The starting design was a 125-residue nanobody directed against a YugN-like family protein. Every structure and binding effect described here was computed, and none was measured.

Target sequence: MIFENTGLVGLQSDLLYLDESAEKAGFIRWQWEYYRATYDCKIEDSAGGGDYFLRVNTRAVEGKLEKPDAVLAIEAVYLGKATFPHGLEYESSVPQTVLNTAGERILELKRLLEA

Starting design: QVQLVESGGGVVQPGRSLRLSCAASGSIERFNMMGWYRQAPGKQRELVASIASDGSYVNYADSVKGRFTISRDNSKNTMYLQMNSLKPEDTAVYYCYAIELDPRGRPYTYIYIYWGQGTQVTVSS

Here is the predicted structure of the unmutated complex.
């Protein structure tokens, strides 16, 4: 699913602050290159036996990700079910507990980045 | 639209208790999550407690575990925070919040975040 009205899309941060804020909100920078980074929050559904990722896509608007002062902008926030080996699929329904956790993590990340 | 109104704040001595209320203008069953943030002077807002719509998931900040209890009463459209063993460090404006997820058709889901106006809690001797 794609989240709309998050208040995150378009927020900017330097790489160092974004990494720190994301970590506090339960995200880890997982895939990155010179001009893009993906931040993933893993959400486990132990009852249903699946893993979900709340994913935040970012793009460099200043500098390159090899430098801690590169400036990143958030482009998208979405949630998918983990697939082997490293993919996401969007056809499965999302359990309510996963949705509730995703909403709380979005709120916390927004709070940290707007401070 | 949705309005959240806090009440129950005040000035108390350390070790005393307060109960905060958050009354919603409509059914609280529509919210995926509700909870409390607090903001001390010169600090960022911080999470205090959260509760899922069905009441099965409850989360507390480490600083309040064992002292604070979050609950909800769907029949009164009200959420509560029972604050026991209050400390000077608990002094802050307490804000209730709610998160609503509204599917609009695949693949889109809208998130709405609602805030109350805040209620002051002051713990001093």

Residues are numbered sequentially along each chain, not by an antibody scheme. The nanobody sat across the target's N-terminal strand and C-terminal helix. In CDR3, P107, T109 and I111 made backbone hydrogen bonds with target I2 and E4, while Y108 and Y110 lay against the same strand. Binder Y37, Y97, I99 and I113 gathered around target L107 on the helix, and binder L101 touched target F3 and L99. Binder N32, S50 and Y37 hydrogen-bonded to target N100, E104 and E108, respectively. In each round, a script made substitutions in the best design so far, called the parent.

## Round 1: P107T and Y110K

With P107T and Y110K, the binder was predicted to rank alongside the parent, which was retained. Threonine kept the backbone hydrogen bond to target I2 but lost proline's packing there. Lysine only grazed target E4, where tyrosine had rested, and binder I111 gained contact with target G103. Neither original ring appeared essential.

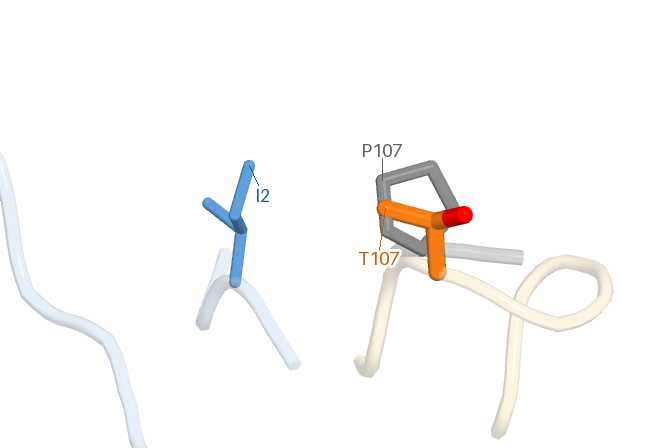
P107T near target I2, with the old side chain gray, the new one orange and target residues blue, as in all close-ups. In every panel, a dashed line is a polar contact in that particular model; the text goes by what most predictions agree on, which may be fewer bonds.

## Round 2: I99S and P107L

The modelled substitutions were I99S and P107L, and they appeared to impair binding severely. No reliable pose emerged. Binder I99 had packed against target G103 and L107, a nonpolar patch that a small, polar serine would cover poorly. The simultaneous change beside target I2 left the cause uncertain.

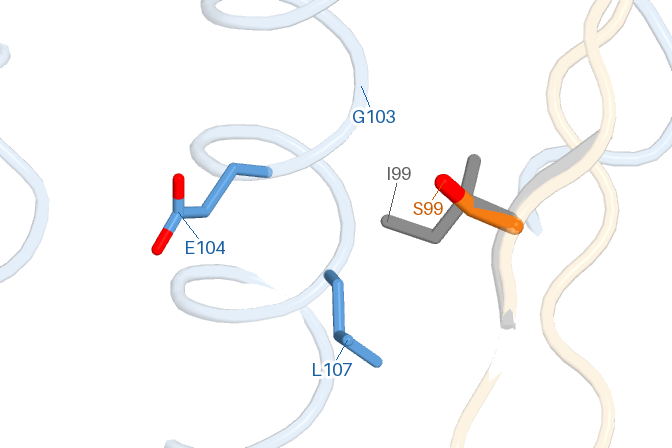
I99S overlaid on the parent's pose, with target G103, E104 and L107.

## Round 3: Y97T and Y110W

The prediction was that Y97T and Y110W greatly weakened binding, and the complex could not be placed with confidence. Threonine probably lacked the reach of binder Y97 toward target L107. Tryptophan added bulk beside target E4, although round 1 had suggested some freedom at that site.

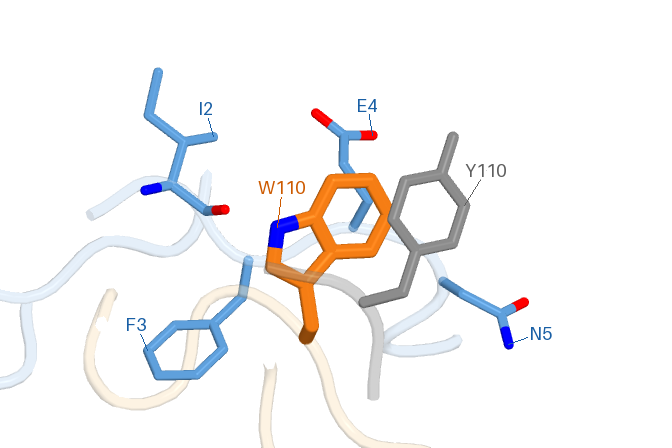
Y110W overlaid on the parent's pose, with target I2, F3, E4 and N5.

## Round 4: S53E, Y97R and Y110G

With S53E, Y97R and Y110G installed, the design was expected to be a far inferior binder, and its pose was unresolved. Arginine put a charge where an aromatic ring had met target L107, and glycine removed the side chain lying on target E4. Binder S53 had only brushed target N100.

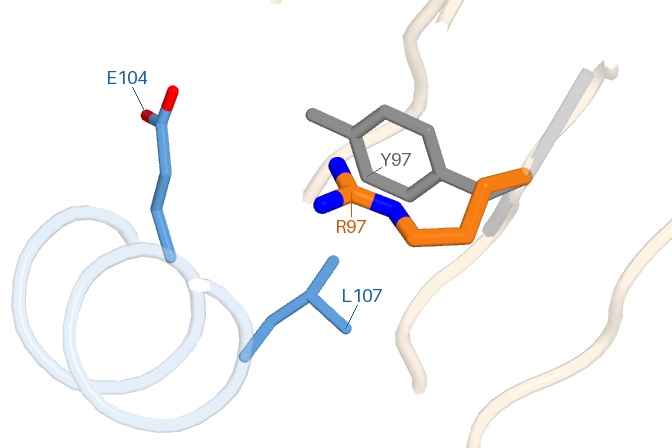
Y97R overlaid on the parent's pose, with target E104 and L107.

## Round 5: N32Y, P107A and Y108H

Engineered into the parent, N32Y, P107A and Y108H loosened predicted binding sharply, leaving no dependable pose. The original residues had supplied a hydrogen bond to target N100 and packing on target I2 and E4. Tyrosine may have crowded the helix, or the smaller residues may have covered the strand less well.

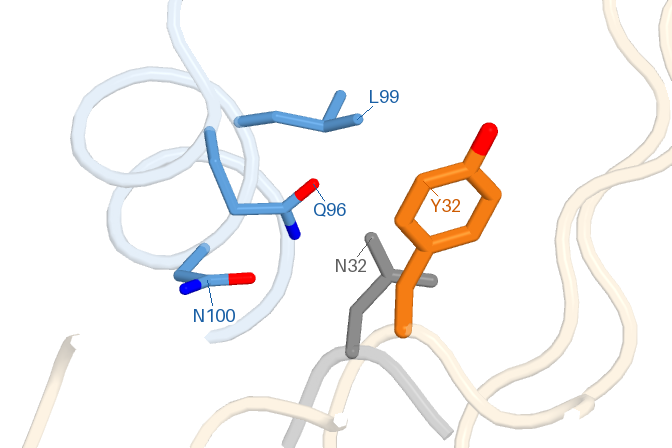
N32Y with target Q96, L99 and N100.

## Round 6: L101G, I111P and Y112R

Next came L101G, I111P and Y112R. Relative to the parent, predicted affinity was much lower, and the pose was uncertain. Glycine removed the leucine that had touched target F3 and L99. Binder I111 had made backbone hydrogen bonds to target E4 and N5 and packed on target T6 and I106, so proline, which has no amide hydrogen, plausibly disrupted the strand pairing. Binder Y112 had scarcely met target N5.

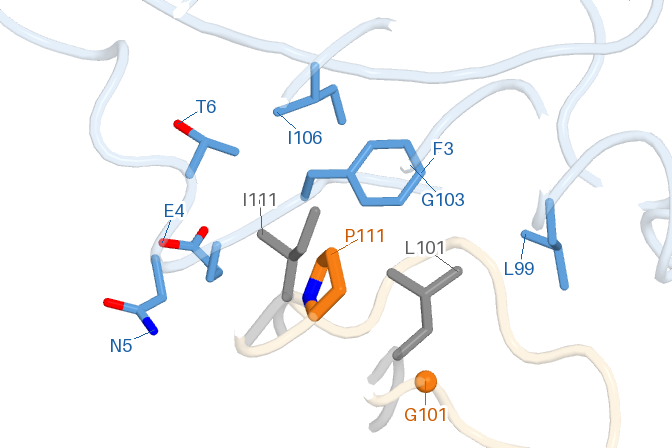
I111P and L101G overlaid on the parent's pose, with target F3, E4, N5, T6, L99 and I106.

## Round 7: S53D and Y97H

With S53D and Y97H, the binder likely ranked far below the parent, and the model settled on no clear pose. Histidine, though aromatic, is smaller and more polar than tyrosine and may have shielded target L107 less well. As in round 4, however, an acid at binder position 53, near target N100, could also have contributed.

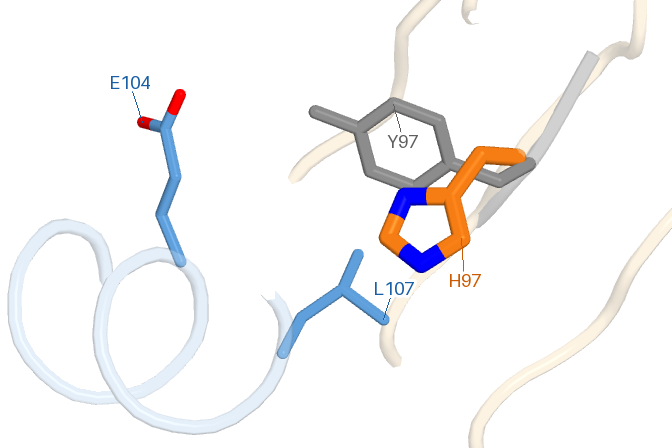
Y97H overlaid on the parent's pose, with target E104 and L107.

## Round 8: I99A and L101G

Modelled together, I99A and L101G appeared to impair binding heavily and gave no credible pose. Both trimmed away hydrophobic bulk, the first from target G103 and L107 and the second from target F3 and L99. Lost nonpolar packing was the simplest interpretation.

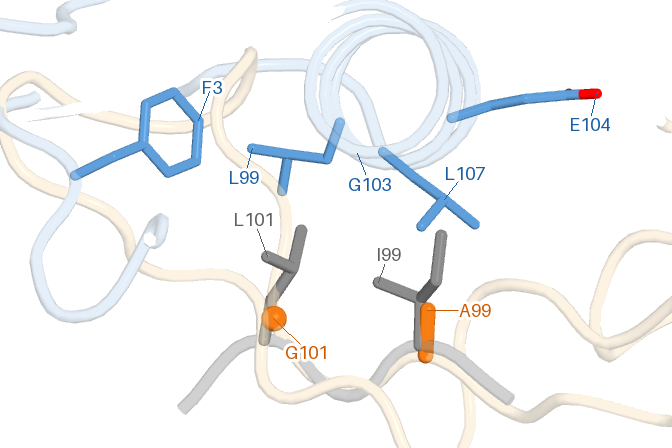
I99A and L101G overlaid on the parent's pose, with target F3, L99, G103 and L107.

## Round 9: S53L and I99S

By prediction, S53L and I99S weakened binding greatly, again without a trustworthy pose. A leucine near target N100 did not offset the changes, which included losing the isoleucine on target G103 and L107. That loss was shared with rounds 2 and 8, making it the likelier cause.

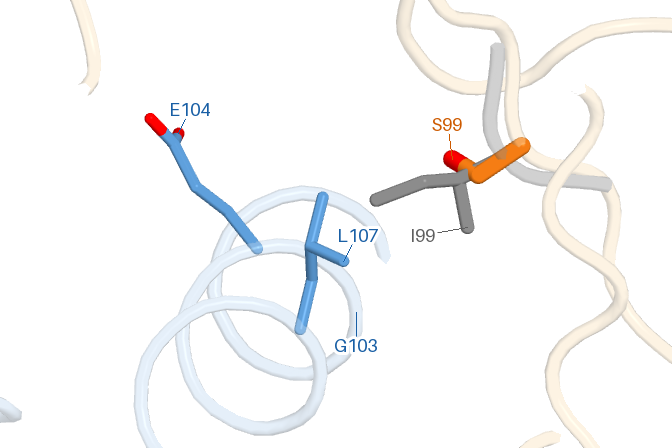
I99S overlaid on the parent's pose, with target G103, E104 and L107.

## Round 10: M33I and T109V

With M33I and T109V installed, the design was predicted to be a superior binder, and it became the parent. Binder I33 kept methionine's contact with target N100 and also reached target E104. Binder V109 retained the packing on target M1 and F3 and the backbone bonds to target I2 and E4. Valine has threonine's branched shape with a methyl in place of the hydroxyl, which may have suited these nonpolar neighbours. Elsewhere, binder Y57 gained a hydrogen bond to target E104, and binder I99 lost contact with target G103. Neither substitution could be credited alone.

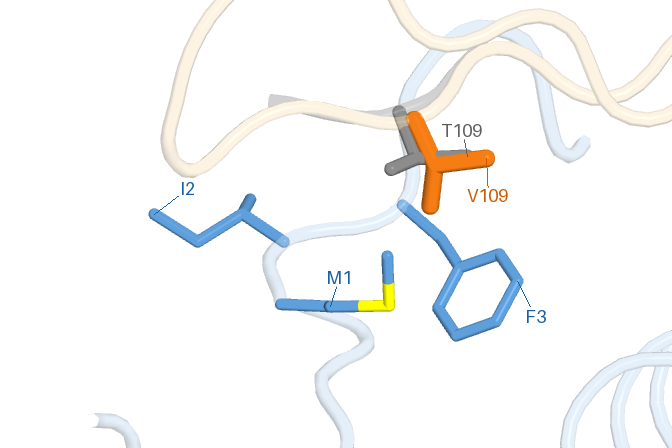
T109V with target M1, I2 and F3.

## Round 11: P107L and Y108D

Introduced into the new parent, P107L and Y108D roughly preserved predicted binding and were not carried forward. Leucine maintained the backbone bond to target I2. Aspartate gave up tyrosine's packing on target I2 and E4 and brought a like charge close to the latter. The contacts did not explain why this cost so little, but the tolerance of P107L pointed further to I99S in round 2.

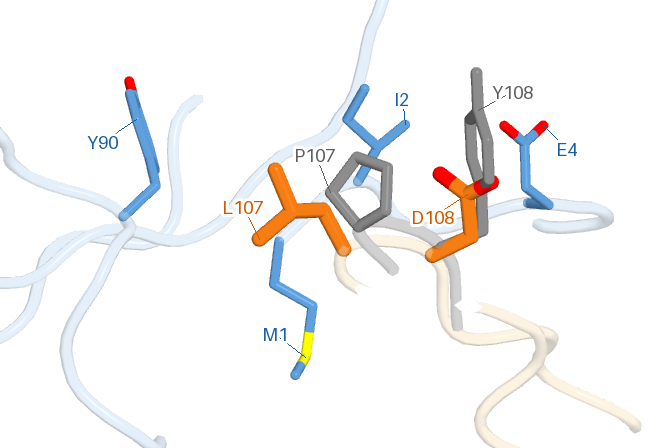
P107L and Y108D with target M1, I2, E4 and Y90.

## Round 12: F31L, P103R and R106L

This round combined F31L, P103R and R106L. Computed affinity was raised, and the variant replaced the parent. Binder P103 had made no stable contact, whereas arginine packed on target M1 and L99 and hydrogen-bonded to target Q96 and the backbone of target V94. Its long aliphatic stem and polar tip seemed well matched to this mixed surface, although its effect was not isolated.

Binder position 31 made no steady contact before or after, and L106 only skimmed target M1, replacing an arginine without a persistent partner in the parent. Binder V109 gained packing on target L99, while binder N32 lost its bond to target N100 and P107 its packing on target I2.

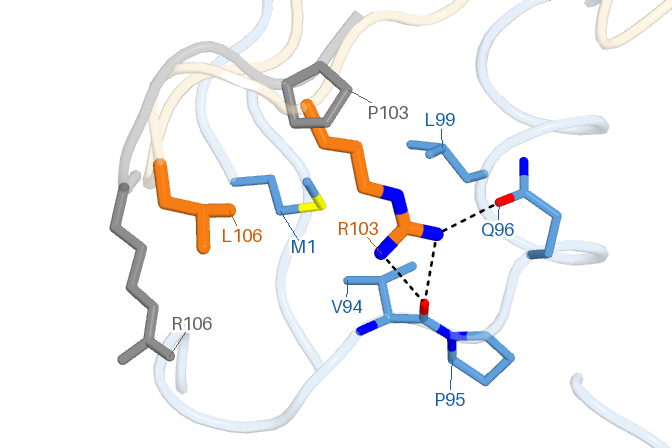
P103R and R106L with target M1, V94, P95, Q96 and L99.

## Round 13: S50P, D54E and I99F

With S50P, D54E and I99F, the binder was predicted to rank far below the parent, with no well-defined pose. Proline removed the hydroxyl available to bond with target E104, and phenylalanine may have been too bulky for isoleucine's place against target E104 and L107. Binder D54 had made only marginal contact with target Q96 and N100.

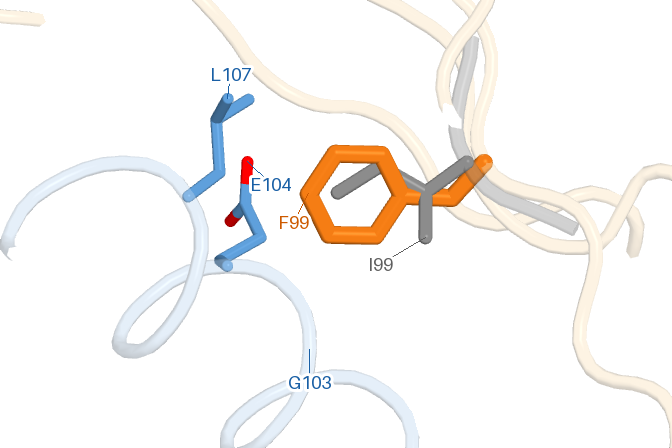
I99F overlaid on the parent's pose, with target G103, E104 and L107.

## Round 14: Y108E and V109L

Here Y108E and V109L were modelled, and they appeared to impair binding strongly. Glutamate lost tyrosine's contact with target I2 and pressed a like charge against target E4. Leucine kept the backbone bonds and the packing on target M1 and F3, but both it and binder R103 lost contact with target L99. Since an acid at position 108 had been tolerated in round 11, a poorer fit of leucine was at least as plausible as repulsion.

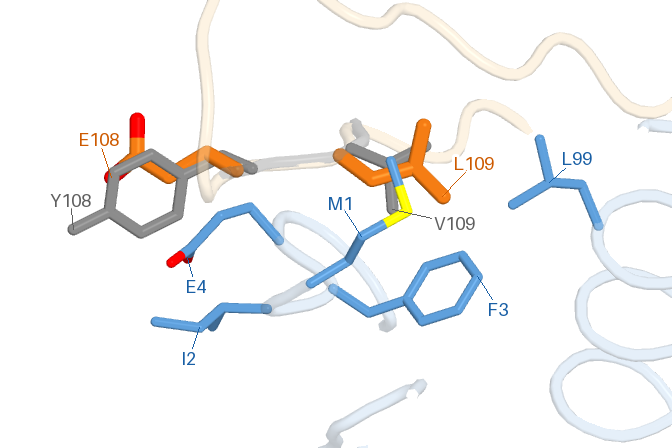
V109L and Y108E with target M1, I2, F3, E4 and L99.

## Round 15: N32L and V109P

The calculations suggested that N32L and V109P weakened binding greatly. Leucine packed on target L99, where asparagine had only glanced off target Q96 and N100. Proline, unable to donate a backbone hydrogen bond, lost the bond to target I2, as well as valine's packing on target L99. Binder R103 also let go of target M1 and V94. Packing gained elsewhere apparently did not compensate for the disturbed strand pairing.

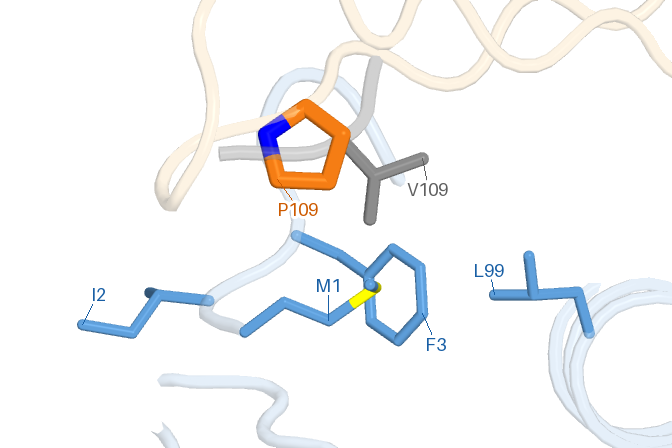
V109P with target M1, I2, F3 and L99.

## Round 16: S56D and I99V

With S56D and I99V installed, the design was expected to be a much poorer binder. Aspartate lost serine's contact with target T97. Valine, one methylene smaller than isoleucine, left target E104 and hardly reached target L107. Binder Y57 and Y97 both lost hydrogen bonds to target E104, although binder N32 regained its bond to target N100. Even a conservative change at position 99 may thus have unsettled the helix contacts, though S56D could share responsibility.

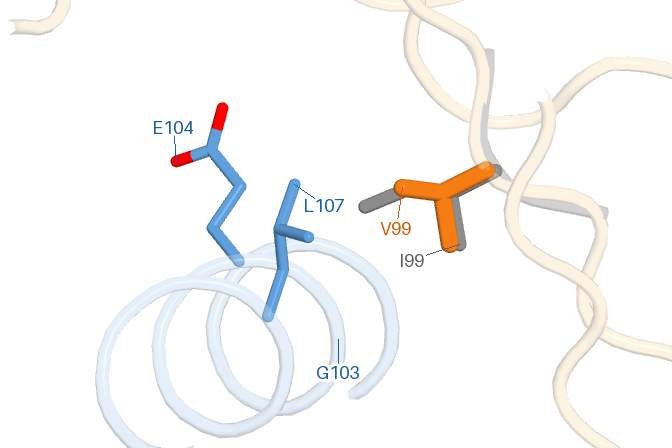
I99V with target G103, E104 and L107.

## Round 17: P107N and Y110K

Engineered into the parent, P107N and Y110K tightened predicted binding and were kept. Asparagine preserved the backbone bond to target I2. Lysine packed on target E4, as tyrosine had, and also on target N5. Its positive charge may have complemented target E4, although no salt bridge was seen. Y110K had brought no gain with P107T in round 1, so the benefit may have depended on N107 or on the intervening substitutions.

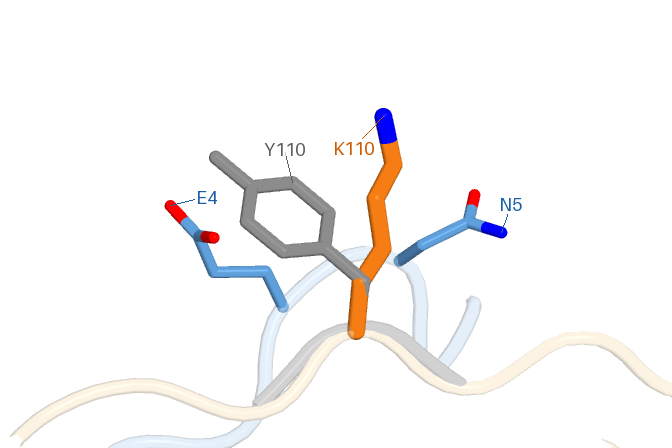
Y110K with target E4 and N5.

## What the predictions favored

The round 17 design was the best overall, carrying F31L, M33I, P103R, R106L, P107N, V109 in place of threonine, and Y110K. It was predicted to bind far better than the starting design, through a confidently modelled interface.

Final design: QVQLVESGGGVVQPGRSLRLSCAASGSIERLNIMGWYRQAPGKQRELVASIASDGSYVNYADSVKGRFTISRDNSKNTMYLQMNSLKPEDTAVYYCYAIELDRRGLNYVKIYIYWGQGTQVTVSS

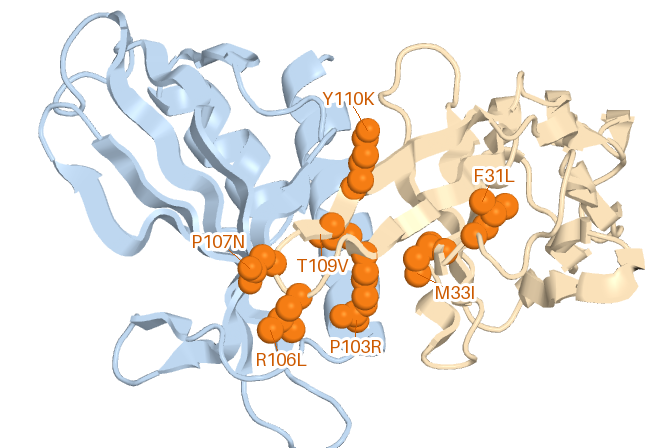
The whole final complex, with the target pale blue, the binder pale orange and side chains differing from the start as orange spheres.

Along the target's N-terminal strand, the predictions favored intact backbone pairing through binder positions 107, 109 and 111. Position 107 accepted varied side chains, whereas 109 was best served by a compact, branched valine against target M1, F3 and L99. Isoleucine at 111 covered target T6, G103 and I106, and lysine at 110 could lie beside target E4.

On the helix, they favored closely fitted hydrophobic residues: binder Y97 and I99 on target L107, supported by binder Y37, I113 and W115, with binder L101 on target L99 and I33 on target N100 and E104. The hydroxyls of binder S50, Y57 and Y97 served target E104, while an arginine at binder position 103 reached target V94 and Q96.

The predictions argued against proline at binder positions 50, 109 or 111, leucine at 109, glycine at 101, and any of the tested replacements for Y97 or I99. Because substitutions were always made in combination, these preferences remained inferences about individual positions.